Biochemist: The target is an FHA domain-containing protein from Inquilinus sp.

Target sequence: MGDRVQSIVIGRDERCDLIISSYFASRRHAVVEKRRDRFILTDESSNGTFVVPRQSAEIYLKRESLPLIGRGTISLGAAPGGDDAHTIDYAIGPPD

Starting nanobody, numbered sequentially like the target: EVQLVESGGGLVQAGGSLRLSCVASGIISLSDYMAWYRQPPGNERDWVATIHVILMYYADSVKGRFTVSRDNAKNTLYLQMNSLEPEDTATYYCWDEKYNIWGQGTLVTVSS

Predicted complex (target, then binder):
């Protein structure tokens, strides 16, 4: 990827870069930022953000940051396993 | 002039797989925000999948079966479609948010 994208704002608000229509998501829920050679996910929400890296345990973020590595899923405001409509996949690096 | 051209559609039996391609021309690199839509015969165009840099998001009806990806070296967006069902029959379009343009579409027919 080039240096064109500095951040991706995720949330319910129509002005977000990635709009997720979820009852549990905040208007401005989370931000994925490119910092040099990394992508950093930062939670800014009321209900938190759940991250499930592939083959790894669930991580809960509340006003915290996490470097995204490899592949996995992000769920806004509710734990995965219920309504997958608010789950976002991420993938960094070559396919498996 | 930026143009999108889809390919890879065809006739496939239920349970089969297809990979659709969307080649972009007239640009140096793919836009960061692109999507796949589909239009079943006689119906409205429905959202299928979105790719935004490293993030991918899918309609409920295709989650777990379809994978969107890109190859920047080839200026190509892909949709890998697995476990195809008759209700997946549609013309598939790629869409580029930056230029707000659509490709011509590629027809996928899934038979039982």
């Amino acid at each position: 990827m080039g240096d064109r994208v500095q951040s991706i704002v995720i949330g319910r608000d129509e002005r977000c870069d990635l709009i997720i229509s979820s009852y549990f998501a905040s208007r401005r829920h989370a931000v994925v930022e490119k910092r040099r050679d990394r992508f950093i996910l930062t939670d800014e929400s009321s209900n938190g953000t759940f991250v499930v890296p592939r083959q790894s345990a669930e991580i809960y973020l509340k006003r915290e940051s996490l470097p995204l590595i490899g592949r996995g899923t992000i769920s806004l405001g509710a734990a995965p396993g219920g309504d997958d409509a608010h789950t976002i996949d991420y993938a960094i690096g070559p396919p498996d | 002039e930026v143009q999108l051209v889809e390919s890879g559609g065809g006739l496939v039996q239920a349970g089969g797989s297809l990979r659709l391609s969307c080649v972009a021309s007239g640009i140096i690199s793919l836009s960061d925000y692109m999507a796949w839509y589909r239009q079943p015969p006689g119906n409205e165009r429905d959202w299928v999948a979105t790719i935004h840099v490293i993030l991918m998001y899918y309609a409920d009806s295709v989650k777990g079966r379809f994978t969107v990806s890109r190859d920047n070296a080839k200026n190509t967006l892909y949709l890998q479609m697995n476990s195809l069902e008759p209700e997946d029959t549609a013309t598939y379009y790629c869409w580029d948010e930056k230029y707000n343009i659509w490709g011509q579409g590629t027809l996928v027919t899934v038979s039982s």

Structural biologist: All the structures and binding outcomes here are computed, and none is measured.

Biochemist: The first trial makes two swaps in the binder's CDR2, H52F and M56H. H52 rests against the target's I8 and D17. M56 lies along its D89, Y90 and A91, with a backbone hydrogen bond to D89.

Structural biologist: Predicted binding hardly changes, so the starting design remains the current lead. F52 adds the target's V5, while H56 keeps the backbone bond but loses the packing. The swaps may offset each other.

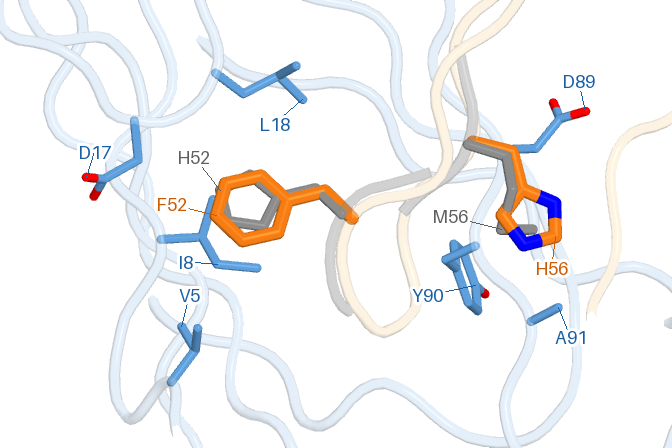
H52F and M56H near the target's I8, D17 and D89, with old side chains gray, new ones orange and target residues blue. Throughout, dashed lines are the polar contacts of just the one model drawn; a bond that most other predictions lack is treated as absent in the text.

Biochemist: What about L55V with M56K? L55, also in CDR2, nestles among the target's I8, I10, L18, V32 and I88.

Structural biologist: That gives a large predicted loss, with no reliable binding pose. Valine may be too short for that hydrophobic pocket, though the lysine could also contribute.

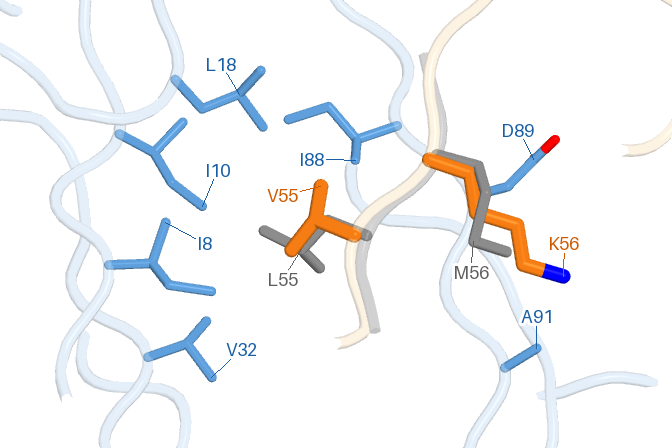
L55V and M56K with the target's I10, L18, I88 and D89.

Biochemist: Next come I54Y and L55I. I54 contacts the target's F39 and I92, and its backbone bonds to A91.

Structural biologist: The predicted loss is large, and the complex is left uncertain. Tyrosine adds bulk and isoleucine branches closer to the backbone than leucine, so either might spoil a close fit.

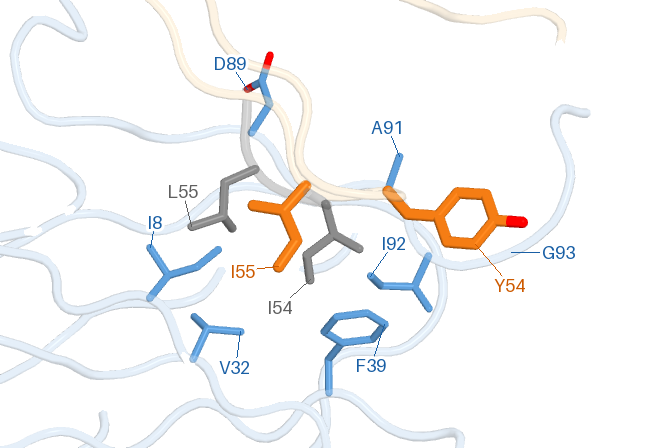
I54Y and L55I by the target's V32, F39 and I92.

Biochemist: And S31N with V53I? S31, in CDR1, has no lasting contact, while V53 in CDR2 touches the target's V5, I8 and F39.

Structural biologist: They make no real predicted difference. N31 stays free, and I53 keeps I8 and F39 without V5. There seems to be room for the extra carbon.

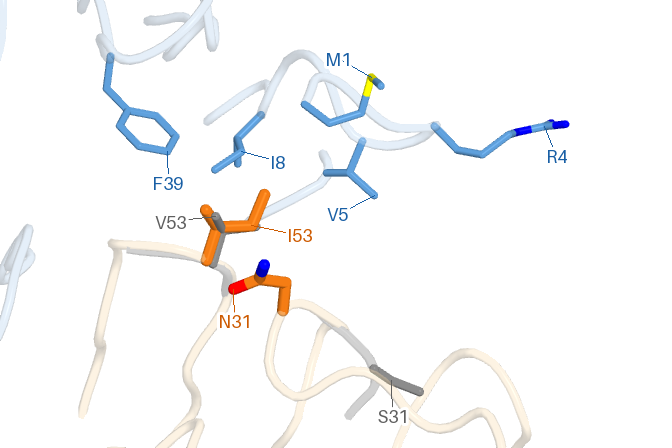
S31N and V53I with the target's V5, I8 and F39.

Biochemist: How do H52L and L55Y fare, replacing the histidine beside the target's D17 and the leucine in the pocket?

Structural biologist: A large loss is predicted, without a dependable pose. Tyrosine may be too big for the pocket, but this pair cannot separate the two effects.

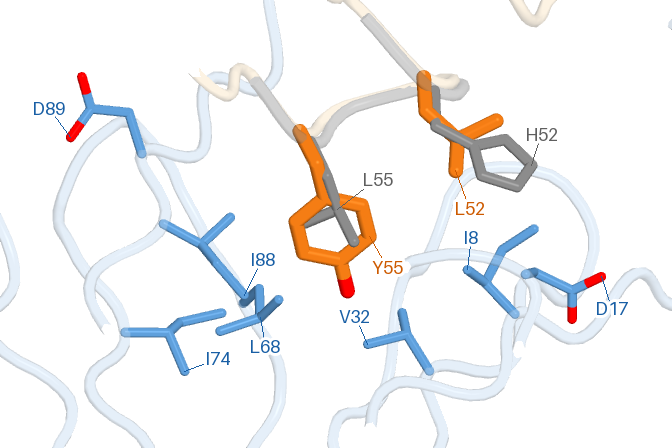
H52L and L55Y near the target's I8, D17, V32 and I88.

Biochemist: Now Y57H alone. This CDR2 tyrosine leans on the target's I20 and hydrogen-bonds to the backbone of A85.

Structural biologist: It brings a predicted gain and becomes the current lead. Histidine keeps both interactions, and the binder's I54 now also packs against A91. Perhaps the smaller ring lets the loop settle closer.

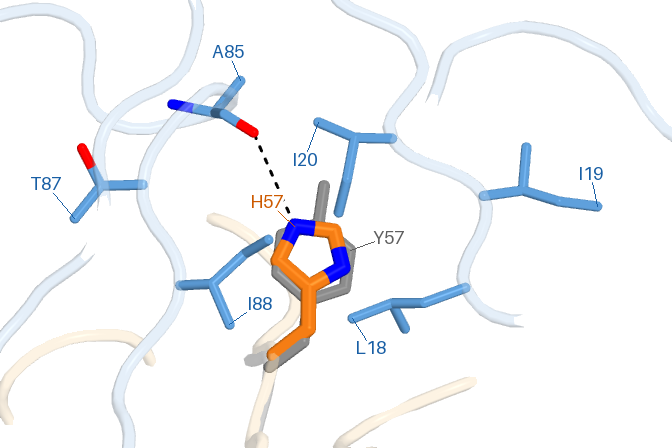
Y57H beside the target's I20 and A85.

Biochemist: From that lead, what do T50S and I54D do? T50 in CDR2 grazes the target's L18, and I54 sits against F39, A91 and I92.

Structural biologist: The result is a large predicted loss and no trustworthy pose. I suspect the aspartate, since burying a charge among hydrophobic residues is costly.

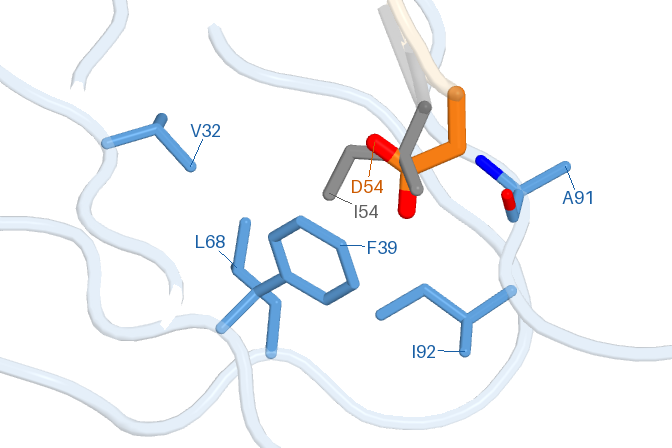
I54D laid onto the earlier pose, near the target's F39, A91 and I92.

Biochemist: Suppose I54T comes with Y33V? Y33, in CDR1, only brushes the target's D17.

Structural biologist: The predicted loss is large here too, with the binder's placement unresolved. Threonine branches like isoleucine, but its hydroxyl probably suits the greasy patch poorly. Losing the ring at 33 may also matter.

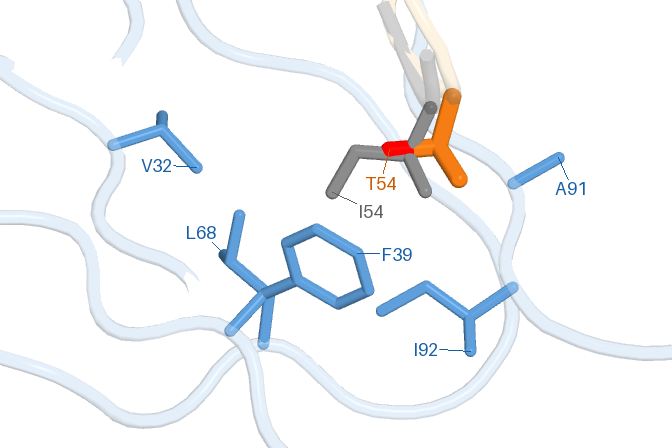
I54T laid onto the earlier pose, by the target's V32, F39 and I92.

Biochemist: Then L55N and Y58F, changing the pocket leucine and a CDR2 tyrosine that just reaches the target's D89?

Structural biologist: No convincing pose emerges, a large predicted loss. Asparagine resembles leucine in shape, but its amide would likely lack hydrogen-bond partners in the pocket.

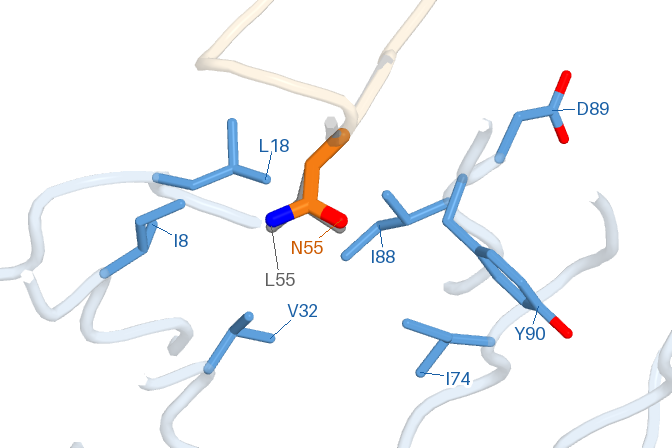
L55N laid onto the earlier pose, among the target's I8, L18, V32 and I88.

Biochemist: What of L55P with H57N? H57 holds the contacts to the target's I20 and A85.

Structural biologist: They produce a large predicted loss and an unsettled complex. Proline could distort the backbone between the binder's bonds to A91 and D89, and asparagine removes the ring that meets I20.

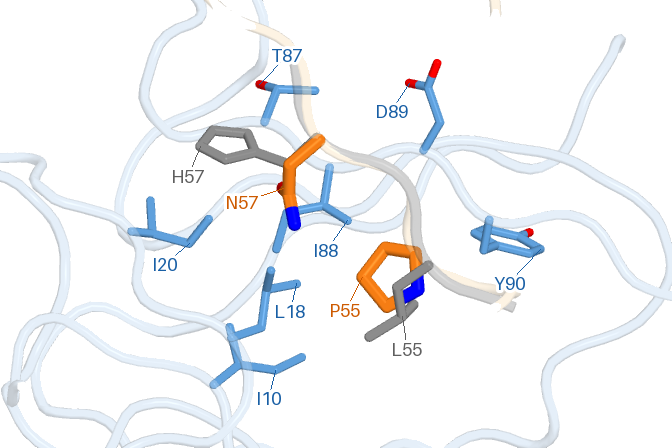
L55P and H57N laid onto the earlier pose, near the target's L18, I20 and I88.

Biochemist: V53I returns, now with Y58I. In the current lead, V53 touches the target's I8 and F39, and Y58 skims D89.

Structural biologist: Predicted binding holds level, so the lead stays. Both isoleucines keep those contacts, and the binder's D60 picks up packing on A85. Position 58 apparently doesn't need a ring.

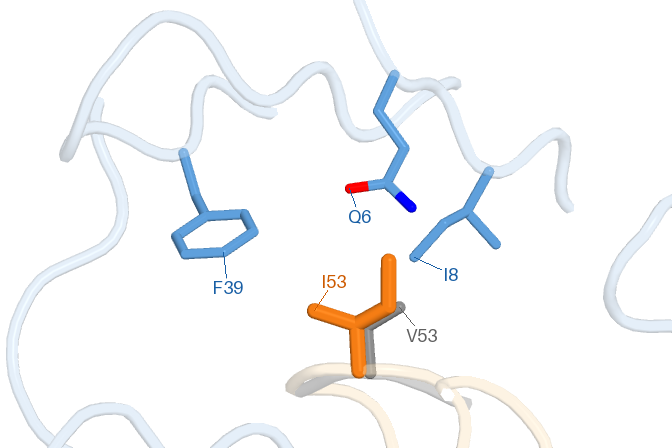
V53I next to the target's I8 and F39.

Biochemist: And T50F with L55I, one at the edge of the target's L18 and the other in the pocket?

Structural biologist: A large predicted loss follows, with no credible pose. Both trials containing L55I go this way, suggesting that shape matters as well as hydrophobicity, although phenylalanine might crowd L18.

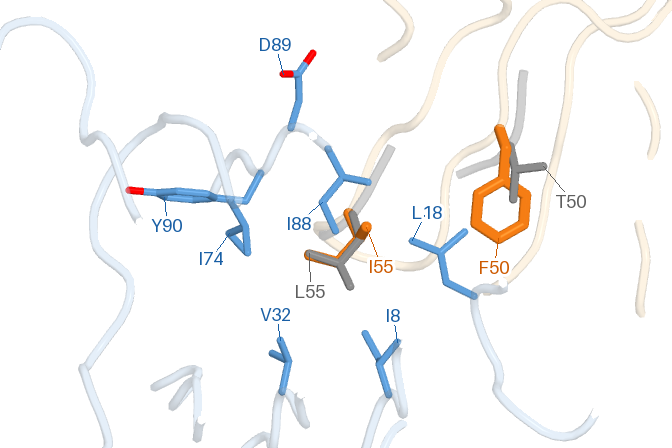
T50F and L55I with the target's L18, V32 and I88.

Biochemist: What about S29D? This CDR1 serine makes no steady contact.

Structural biologist: The prediction is essentially unchanged. The aspartate also stays clear of the target, which probably explains why its charge is tolerated.

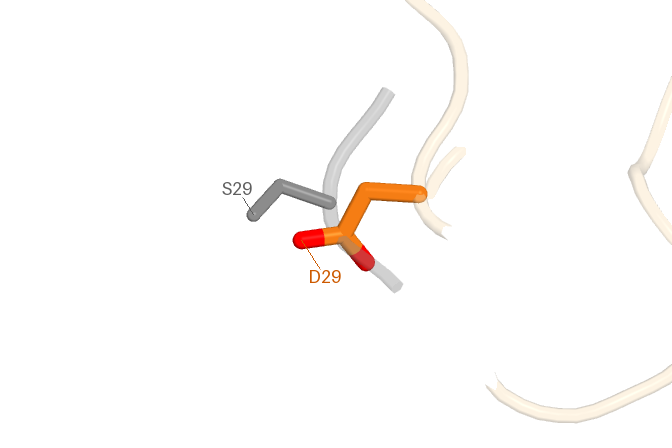
S29D, with no target residue near enough to draw.

Biochemist: Next are I54A and Y58N, at the target's F39 patch and beside its D89.

Structural biologist: That is a predicted loss, though milder than the other trials at 54. A54 keeps F39 and the backbone bond, but stops packing on A91 and I92, and N58 loses touch. The binder's L55 gains Y90, while its M56 loses A91 and its K63 loses a bond to D84. Alanine plausibly fits but covers too little.

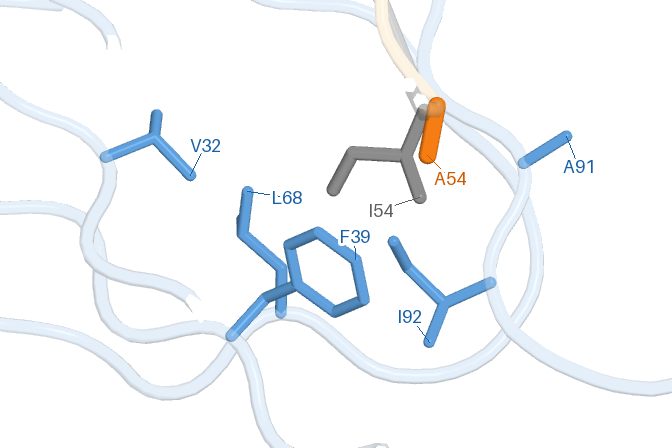
I54A near the target's F39, A91 and I92.

Biochemist: How about D32H with L55Q? D32 in CDR1 has no stable contact in the current lead, and L55 fills the pocket.

Structural biologist: The pair shows a large predicted loss, and the pose is undetermined. A polar amide in the hydrophobic pocket is the likelier cause.

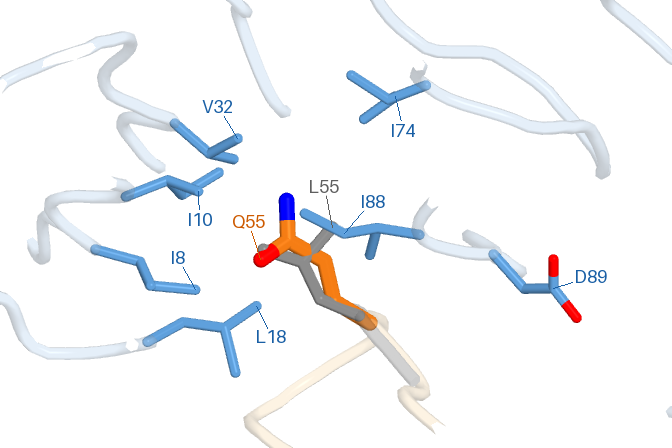
L55Q laid onto the earlier pose, among the target's I10, L18, V32 and I88.

Biochemist: And M56D by itself, replacing the methionine along the target's D89, Y90 and A91?

Structural biologist: This one swap causes a large predicted loss, leaving no reliable pose. The new carboxylate would sit beside D89, so repulsion is a reasonable explanation. Aspartate also favors strand pairing less than methionine does.

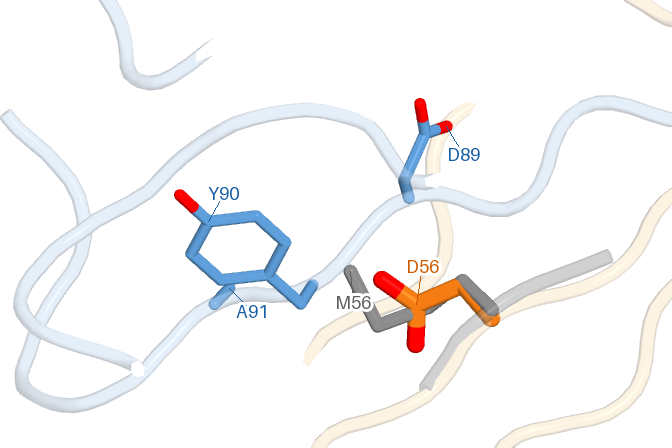
M56D alongside the target's D89, Y90 and A91.

Biochemist: What does D32E do, at that unengaged CDR1 position?

Structural biologist: It yields neither a predicted gain nor a loss. The longer side chain just reaches the target's Q6, seemingly too lightly to count.

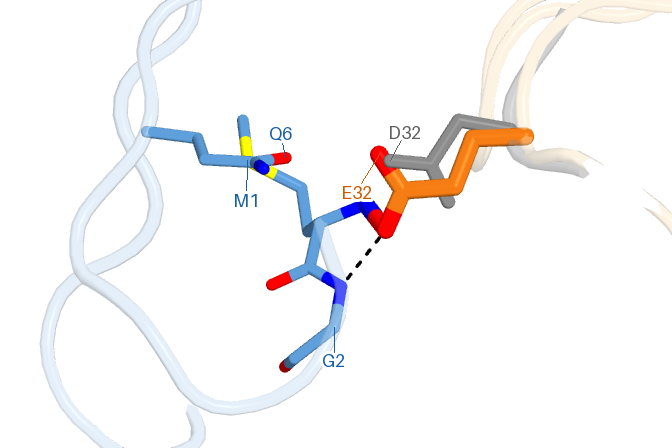
D32E near the target's M1, G2 and Q6.

Biochemist: Now M56L with E97K. M56 still lies along the target's D89 to A91, and E97 in CDR3 has no persistent contact.

Structural biologist: Together they give a predicted gain and become the current lead. L56 keeps its packing and backbone bond with D89, K97 grazes D17, and the binder's H57 adds I88. Lysine may complement the acidic D17, or leucine may seat the loop better. Neither swap is isolated.

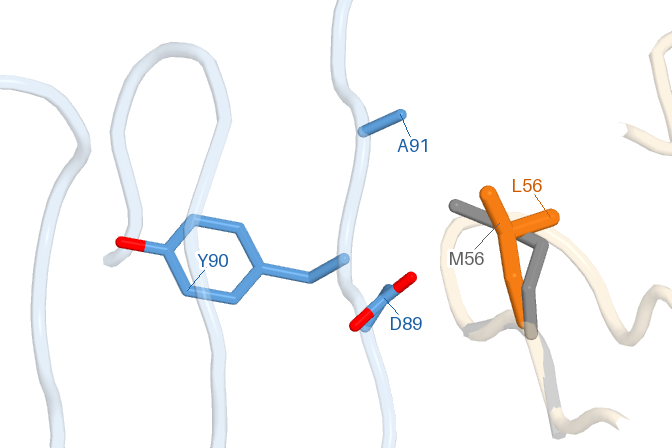
M56L beside the target's D89, Y90 and A91.

Biochemist: On that lead, what about L30P and H52L? L30 in CDR1 has no steady contact, and H52 meets the target's I8 and D17.

Structural biologist: There is a predicted gain, and both swaps are kept. L52 retains I8 and D17 and adds L18, probably extending the hydrophobic contact. P30 stays off the target but might stiffen its loop, so the credit is unresolved. This also points to L55Y as the trouble in the earlier H52L trial.

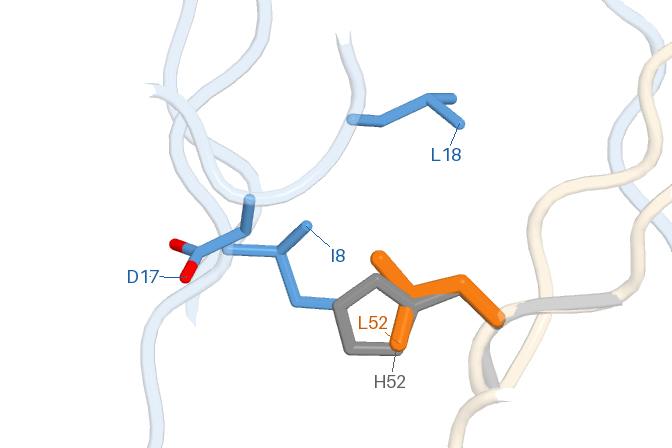
H52L against the target's I8, D17 and L18.

Biochemist: Which design is best overall?

Structural biologist: That one, carrying L30P, H52L, M56L, Y57H and E97K. It shows a large predicted gain over the start, and its interface is modelled with confidence.

Final sequence: EVQLVESGGGLVQAGGSLRLSCVASGIISPSDYMAWYRQPPGNERDWVATILVILLHYADSVKGRFTVSRDNAKNTLYLQMNSLEPEDTATYYCWDKKYNIWGQGTLVTVSS

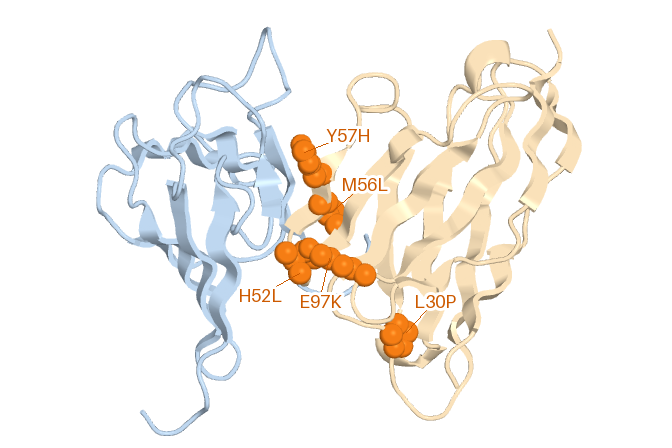
The final complex, with the target pale blue, the binder pale orange and the changed side chains as orange spheres.

Biochemist: So what does this target want from a binder?

Structural biologist: The predictions favor a largely hydrophobic CDR2 that pairs with a target strand, through backbone bonds from binder positions 54 and 56 to A91 and D89. They favor leucine at 55, among the target's I10, L18, V32 and I88, and isoleucine at 54, against F39 and I92. Every replacement at either position comes with a predicted loss, though always alongside a second swap.

Around that core, the binder does well with leucine at 52 against I8 and L18, valine or isoleucine at 53 by F39, an uncharged residue such as leucine at 56, and histidine at 57 against I20 and I88. Lysine at 97 may help near D17, while positions 29, 31 and 58 tolerate some change. The predictions argue against an acid at 56, and against polar, bulkier or shorter side chains at 54 and 55.